# Tuning a minibinder against an Actinomyces acyltransferase

The target is 1-acyl-sn-glycerol-3-phosphate acyltransferase from Actinomyces.

Target sequence: MTPFYRFASRGAIIPFLKAVSRQHVTGTENIPPSGGFVAVANHLSDLDSLTAMRALVDVDVPAYSLAKSSLFEIPLLGRVFKAGGQIPVYRDTAQAGNALVEAERRLRAGDVVMVFPEGTLSRDPLQWPMTGKTGAARLAMATGVPVLPMGQWGAQDIIDSFGGGFHPFPRKDVRVVIGEPLDLSRFGSDTTDRDAVREATAEIMRAITALVEQLRGLKAPRPYDMRYDGDPGKGKRGVRRPDPAPGAQDGGTA

Starting binder: SEAEENMRENMEDLREAARNLIQALRDFIASFRTGGVPQKLQEFINAIGRYIGATNRAIFGVVI

Here is the predicted structure of the unmutated complex.
């Protein structure tokens, strides 16, 4: 952890989080003792990227995110991001593939990369994890590093990103649970194998969902799927459609 | 690409949140003359939260 990363996180961000929340973390014994890993979490609030990263930083495990490369070009601020070790992502399609290469390099060097597989805030009407994007699975398959699943609950009561506003006081409880590392080696290392990547992604999302079930004391429904259930748009949660009939959907794929 | 569009949207959201924060501050200050202070204070608090959220998305919200 660089001195700058330590100062920014423990000198500014964590004091802010302590002012607005009471954070409860369990499962820190599951964190791999050495080597790189992909940390993955559900995403309910624009605040929970900070609360998820804090859970690792509080036990001296710095996690790094992918950040837009243009942020690195801003004078002074770009030096801050470089000193903090953030991973630049370039804006065009060819350079987006280069972002995964850099993340893979960092993982092989023993760094921790944080990913929110849902790719956006969950659209599930009851705040369950929805279906995930494939990037975390592809990083883990390409590098052979474990995936550390994390579940979190409560940050949405502080920043309600779906129109409920900002509620810094009184302090709210935020709960984070860290699950056992996933070894995705059974899915192979071929990240162009769509079926393997999809199955690995589903395993990641099942692990996150099980942690959220643990936090909520409830059984999750099937994951909300924007392709099947619909994309409700920015700032809105969706409505879950009835499940498709078993077997009847095989011939109607599309 | 989906990742490229997501990054552009996050940056546009941050710019919009910054403009809205400035306007909400101006509206709150003006409310001491025009009335509606508690409502304008709440709107300003909410604009702060949206700015924090947009900043976090710009930093951490790259889709892969």
């Amino acid at each position: 952890m660089t001195p700058f990363y330590r100062f920014a996180s423990r000198g500014a961000i964590i004091p802010f989080l302590k002012a607005v929340s009471r954070q409860h973390v369990t499962g820190t014994e599951n964190i791999p003792p050495s080597g790189g890993f992909v940390a993955v979490a559900n995403h309910l609030s624009d605040l929970d990227s900070l609360t998820a990263m804090r859970a690792l930083v509080d036990v001296d495990v710095p996690a790094y995110s992918l950040a837009k490369s243009s942020l690195f070009e801003i004078p002074l601020l770009g030096r801050v991001f470089k000193a903090g070790g953030q991973i630049p992502v370039y804006r065009d399609t060819a350079q987006a593939g280069n972002a995964l290469v850099e993340a893979e390099r960092r993982l092989r060097a023993g760094d921790v990369v944080m990913v929110f597989p849902e790719g956006t805030l969950s659209r599930d009407p009851l705040q369950w994890p929805m279906t995930g994007k494939t990037g975390a699975a592809r990083l883990a398959m390409a590098t052979g590093v474990p995936v550390l699943p994390m579940g979190q609950w409560g940050a949405q009561d502080i920043i309600d990103s779906f129109g409920g506003g900002f509620h810094p006081f009184p302090r709210k409880d935020v709960r984070v649970v860290i699950g056992e590392p996933l070894d995705l080696s059974r899915f192979g290392s071929d990240t162009t194998d769509r079926d393997a990547v999809r199955e690995a992604t589903a395993e990641i999302m099942r692990a996150i969902t099980a942690l959220v079930e643990q936090l909520r004391g409830l059984k999750a429904p099937r994951p909300y799927d924007m392709r099947y259930d619909g994309d409700p748009g920015k700032g809105k949660r969706g409505v879950r459609r009835p499940d498709p009939a078993p077997g009847a959907q095989d011939g109607g794929t599309a | 690409s989906e990742a490229e569009e997501n990054m552009r949207e996050n940056m546009e959201d941050l710019r919009e949140a910054a403009r809205n924060l400035i306007q909400a501050l101006r509206d709150f200050i003006a409310s001491f003359r025009t009335g509606g202070v508690p409502q304008k204070l709440q709107e300003f608090i909410n604009a702060i939260g949206r700015y924090i959220g947009a900043t976090n998305r710009a930093i951490f919200g790259v889709v892969i």

However plausible they look, all structures and binding effects here are computed, not measured.

## The second helix and the C-terminal tail

Introduced into the starting binder, our initial baseline, N46D, R57Y and I64V produce a large predicted loss in binding. No reliable complex emerges, so only the old contacts offer clues. Binder R57 forms a salt bridge with target D46, which tyrosine cannot replace. Binder I64 sits among target L66, L100, V115 and G135, a space valine may fill less well. Binder N46 hydrogen-bonds to the backbone of target F166. Any of the three changes could contribute.

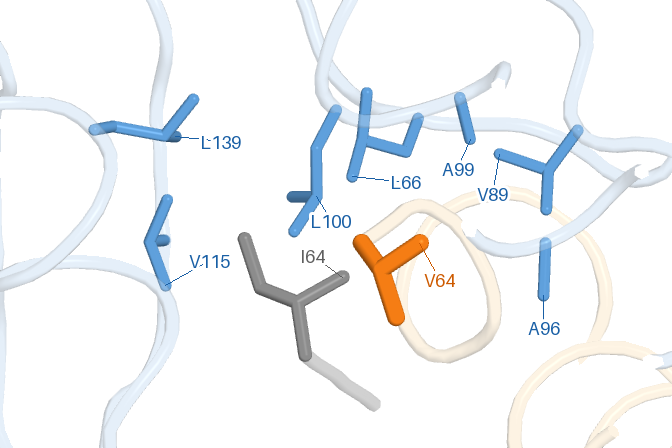
I64V laid onto the earlier design's pose near target L66, L100 and V115, with the old side chain gray, the new one orange and target residues blue. The close-ups each come from a single predicted structure, whose polar contacts are dashed; only those that persist from model to model count as bonds in the text.

The E2D/F60K candidate is expected to bind far more weakly than the baseline. Again the pose is uncertain. In the baseline, binder E2 pairs with target K133, while binder F60 lies against target S49, L50, M53 and S65. Aspartate shortens the acid's reach, and lysine may pay heavily for bringing a charge into that uncharged patch.

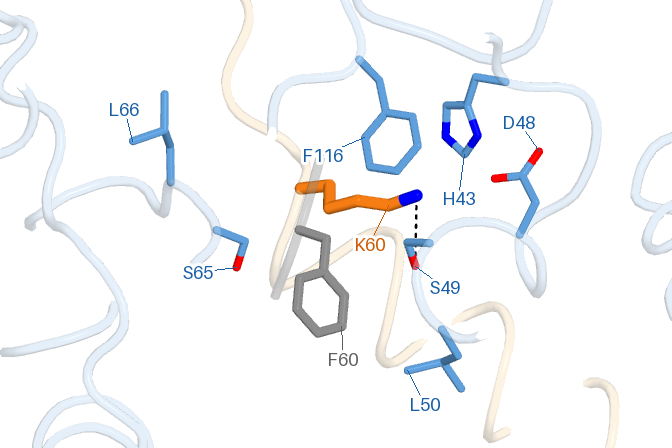
F60K with target S49, L50 and S65.

Our model suggests that G49W with V63Y severely hinders recognition of the target. Binder G49 only grazes target I159 and F166, and binder V63 rests against target G119 and K133. Large aromatic rings may not fit in these spots, though without a trustworthy pose that is a guess.

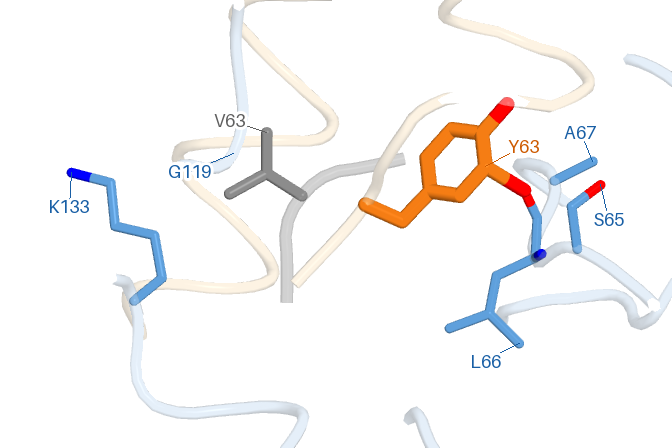
V63Y with target G119 and K133.

The predicted outcome of N46D with N56L is a gain in binding. The binder's new D46 keeps the hydrogen bond to the target F166 backbone. At binder position 56, leucine gives up asparagine's hydrogen bond to the backbone of target D46, but touches target L47 as well as L50. A nonpolar side chain plausibly suits those two leucines better.

Elsewhere, binder A3 and the V63 backbone engage target R91, while binder E4, M11 and I52 lose contact with target R91, L71 and F16, respectively. Both substitutions enter the baseline.

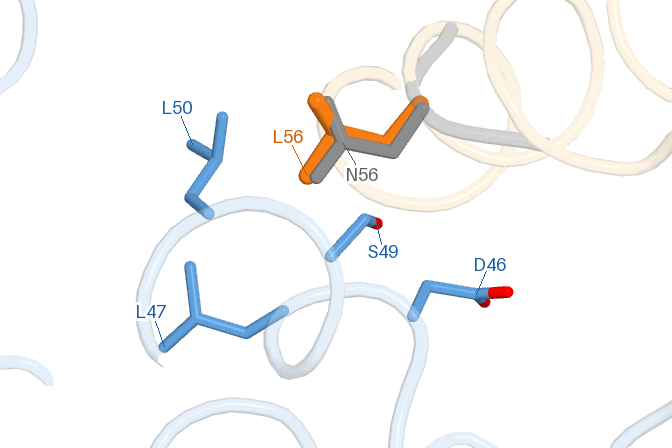
N56L with target D46, L47 and L50.

## The hydrophobic patches

A binder with I45V and I64L is predicted to be a comparable hit to the baseline. The shorter V45 holds on to target F166 but loses P168. Binder L64 still packs against target L66, L100, V115 and G135, although the backbone hydrogen bonds to target G135 and R138 disappear. Preserving most of the hydrophobic packing may be enough. The baseline stays.

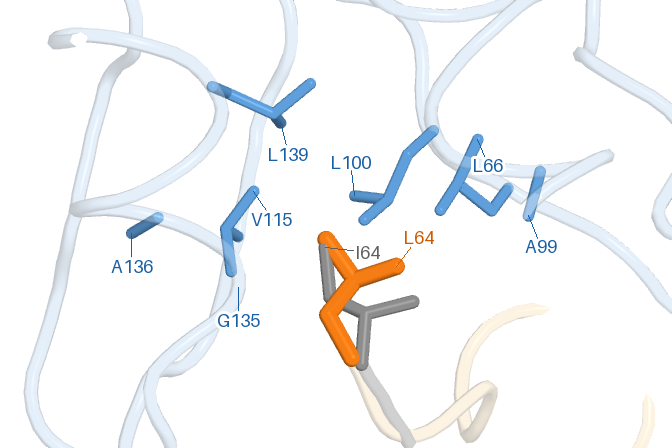
I64L with target L66, L100, V115 and G135.

For the binder in complex with the target, I45G with I59V is predicted to reduce affinity. Binder V59 keeps target F81 and adds L71, but G45 has no side chain to cover target F166 and P168. The neighboring binder D46 also loses its hydrogen bond to target F166. Weakening this patch seems the likelier cause, and neither substitution is kept.

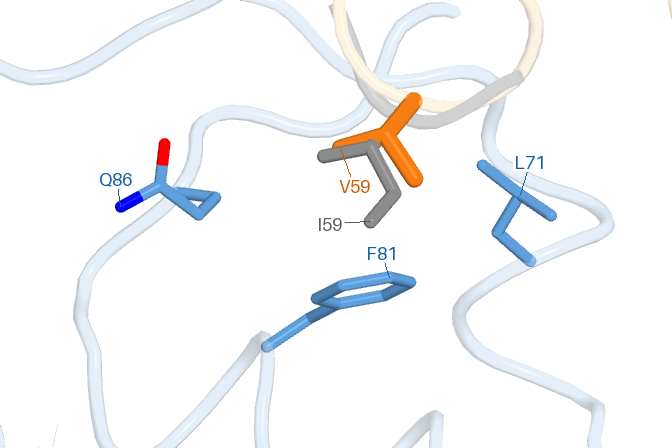
I59V with target L71 and F81.

Introduced into the baseline, I45V and F60Y produce no net change in predicted binding. Binder V45 again keeps only target F166. Binder Y60 stays against target S49 and S65 and trades L50 for M53, so the site appears to tolerate an added hydroxyl. The baseline is unchanged.

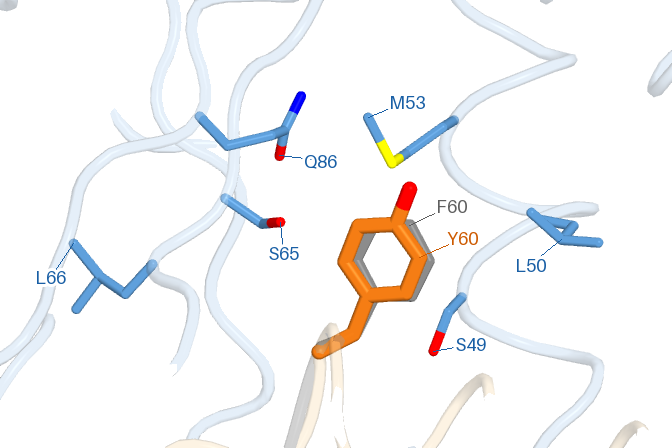
F60Y with target S49, L50, M53 and S65.

## The first helix and the face of the second

The M7D/G36N candidate is predicted to show stronger binding than the baseline. Binder D7 keeps methionine's contact with target K68 and adds a salt bridge to target R91. An acid between two basic residues is a reasonable explanation. Binder L56 also picks up target D46. Binder loop position 36 makes no lasting target contact before or after, though an indirect effect is possible. Both substitutions carry forward.

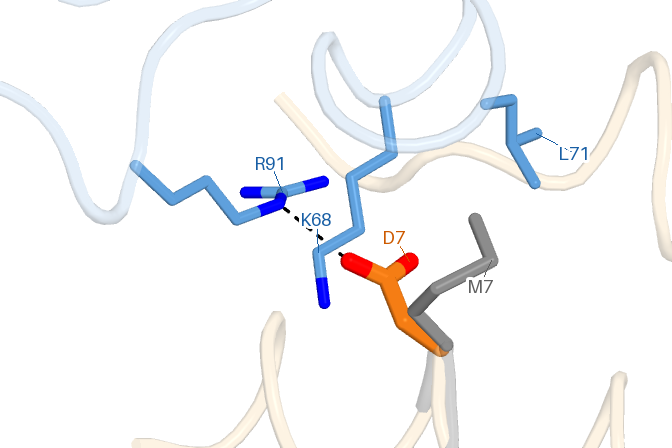
M7D with target K68, L71 and R91.

Our model suggests that A3G, I45L and L56N together greatly hinder recognition. Binder G3 nearly loses target R91, and L45 shifts from target F166 to P168. Binder N56 recovers its hydrogen bond to the target D46 backbone but lets go of target L47. This fits a preference for leucine at 56, although the other changes, including a helix-weakening glycine, may share the cost.

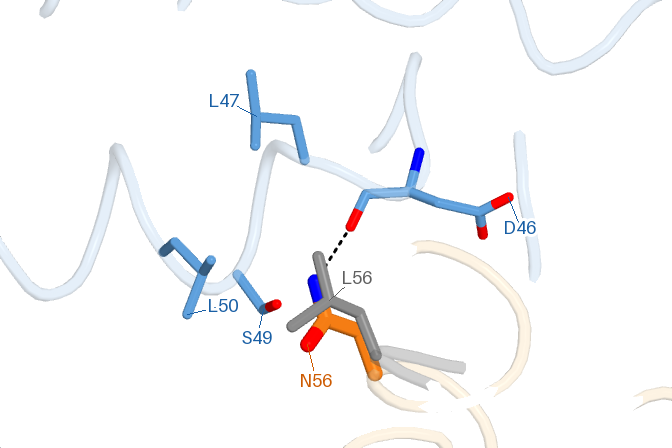
L56N with target D46, L47 and L50.

The expected outcome of A3G with I45K is a loss of binding. Binder G3 again hardly reaches target R91, and K45 only brushes target F166 and P168, probably a poor substitute for isoleucine on that nonpolar surface. Binder F60 also loses target M53. The drop is smaller than in the previous candidate, which hints that L56N mattered there, but position 45 differs too.

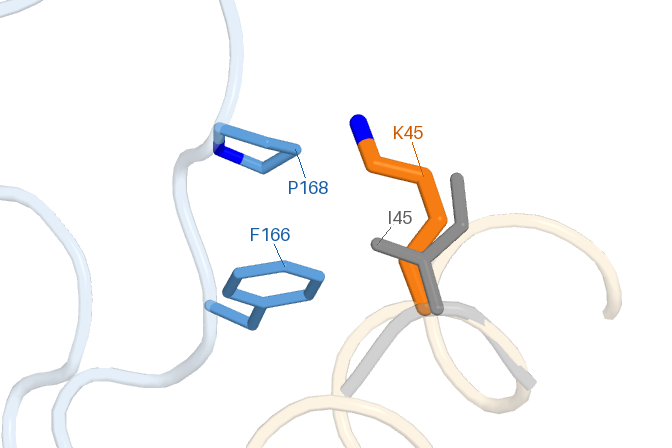
I45K with target F166 and P168.

A binder with D7Y and I52H is predicted to be a much weaker hit than the baseline. No dependable pose is found. Tyrosine removes the charge that paired with target R91, while histidine puts a polar ring where binder I52 met target I159 and F166. Either could be costly.

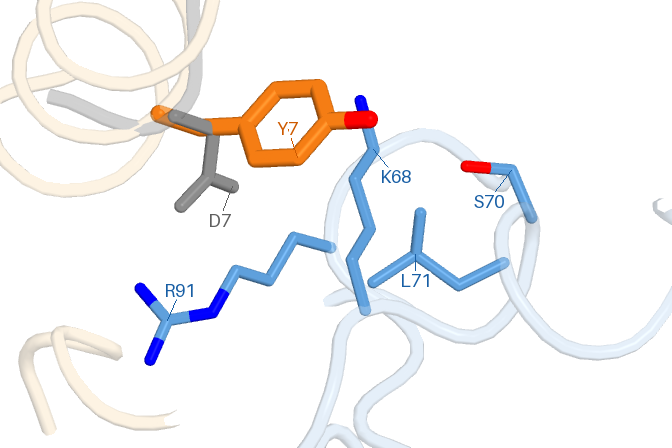
D7Y with target K68 and R91.

## Around target R91, G119 and K133

In the complex, N6Q, A58V and V63A together are predicted to enhance affinity. Binder N6 had no stable target contact, but the longer Q6 hydrogen-bonds to the backbone of target G119. Binder A63 retains valine's contacts with target G119 and K133 and its backbone hydrogen bond to target R91. Position 58 only skims target L71 either way.

The binder I59 backbone also gains a hydrogen bond to target Q86, while binder E2 loses its salt bridge to target K133. The new hydrogen bonds may explain the gain, but no substitution is isolated. All three join the baseline.

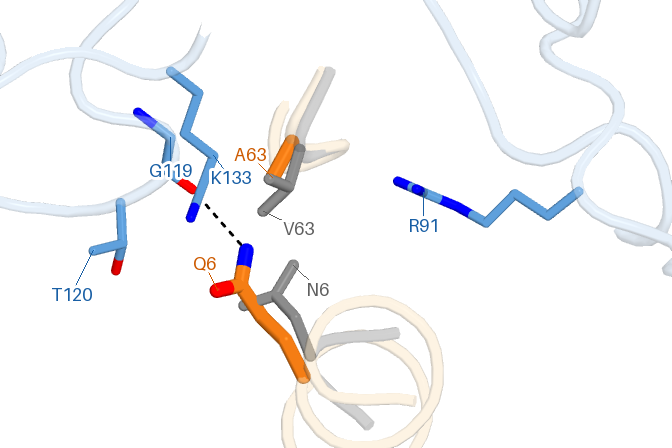
V63A and N6Q with target R91, G119, T120 and K133.

Introduced into this baseline, D7E, A63E and I64Y produce a predicted loss in binding. Binder E7 forms salt bridges with both target K68 and R91, and binder E63 forms one with target K133 while leaving G119. However, binder Y64 loses target V89 and the backbone hydrogen bonds to target G135 and R138. The added charge pairs apparently do not make up for a poorer fit of the tail.

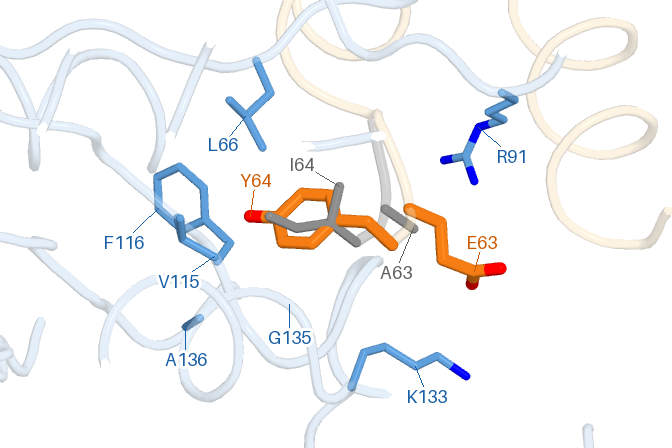
I64Y and A63E with target L66, R91, V115, K133 and G135.

The A3D/F60N candidate is expected to bind on par with the baseline. Binder D3 adds salt bridges to target R91 and K133. Binder N60 loses the ring's packing against target L50 and M53, but hydrogen-bonds to target S49, S65 and Q86. This site can evidently house a neutral polar group, though a gain at position 3 could be masking a loss at 60. Neither substitution is adopted.

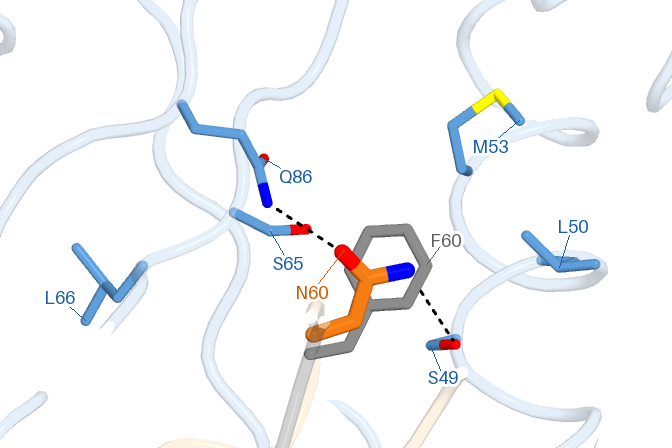
F60N with target S49, L50, M53, S65 and Q86.

## Around target D46 and the tail pocket

Our model suggests that G53K with A63Q strongly hinders recognition. Binder Q63 keeps alanine's contacts. Where binder G53 scarcely met target D46, lysine packs against target D46 and I159 and hydrogen-bonds to the backbones of target D160, S161 and G163. Meanwhile, binder D46 and I52 both lose target F166, and binder Q6 loses target G119. The added bulk may displace the binder from more valuable contacts.

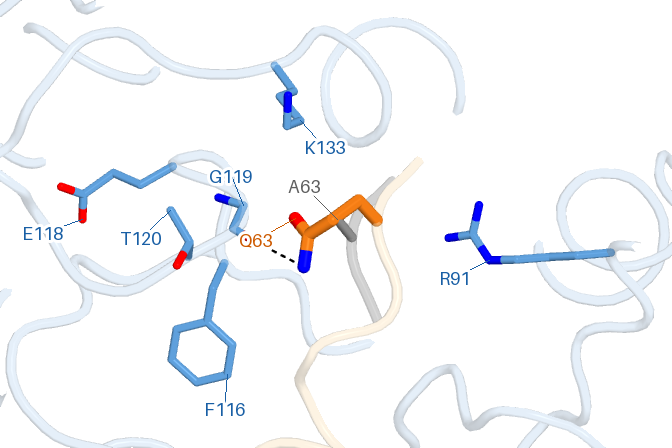
A63Q with target R91, G119 and K133.

The predicted outcome of R57Y with I64Y is a large loss of binding. Binder Y57 touches target D46 and K234 but cannot form arginine's salt bridge. Binder Y64 keeps the backbone hydrogen bond to target G135, yet loses target V89, L100 and R138. The same F166 and G119 contacts vanish as in the previous candidate, suggesting a wider shift of the binder. The baseline stands.

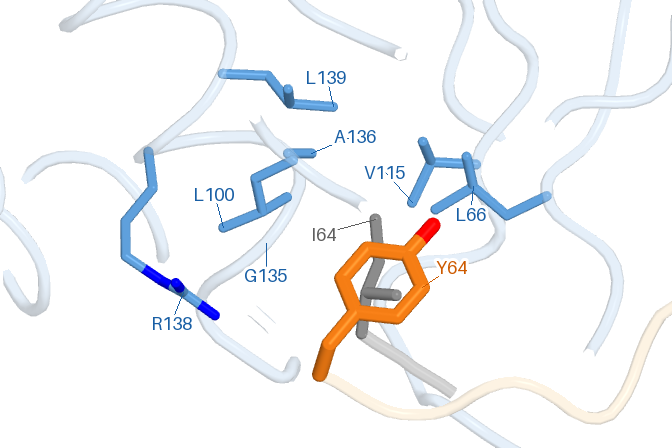
I64Y with target L66, L100, V115, G135 and R138.

## What this target wants from a binder

The best design carries N6Q, M7D, G36N, N46D, N56L, A58V and V63A. It has a confidently modelled interface and is predicted to bind far better than the starting binder.

Its sequence: SEAEEQDRENMEDLREAARNLIQALRDFIASFRTGNVPQKLQEFIDAIGRYIGATLRVIFGVAI

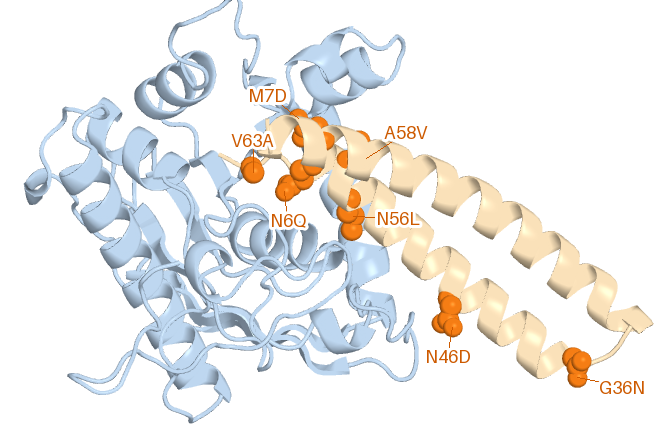
The whole final complex, with the target pale blue, the binder pale orange and the side chains that differ from the start as orange spheres.

Since every candidate combines substitutions, single-position preferences are inferences. On the second helix, the predictions favor hydrophobic packing: isoleucine or valine at binder 45 and isoleucines at 48 and 52 against target F166, and leucine at 56 against target L47 and L50. They also favor keeping binder R57 paired with target D46. Position 60 is more forgiving, with phenylalanine, tyrosine and asparagine all found in comparable designs.

In the tail, they favor V62 against target L66 and V89, a small residue at 63, and isoleucine or leucine at 64 in the pocket lined by target L66, L100 and V115. On the first helix, they favor an acid at 7 facing target K68 and R91, and glutamine at 6 reaching the target G119 backbone.

They argue against glycine at binder 3 or 45, lysine at 45 or 60, histidine at 52, tyrosine at 7, 57, 63 or 64, and bulky replacements for the glycines at 49 and 53. Extra salt bridges and hydrogen bonds do not reliably improve predicted binding, especially when they come at the expense of the F166 patch or the tail pocket.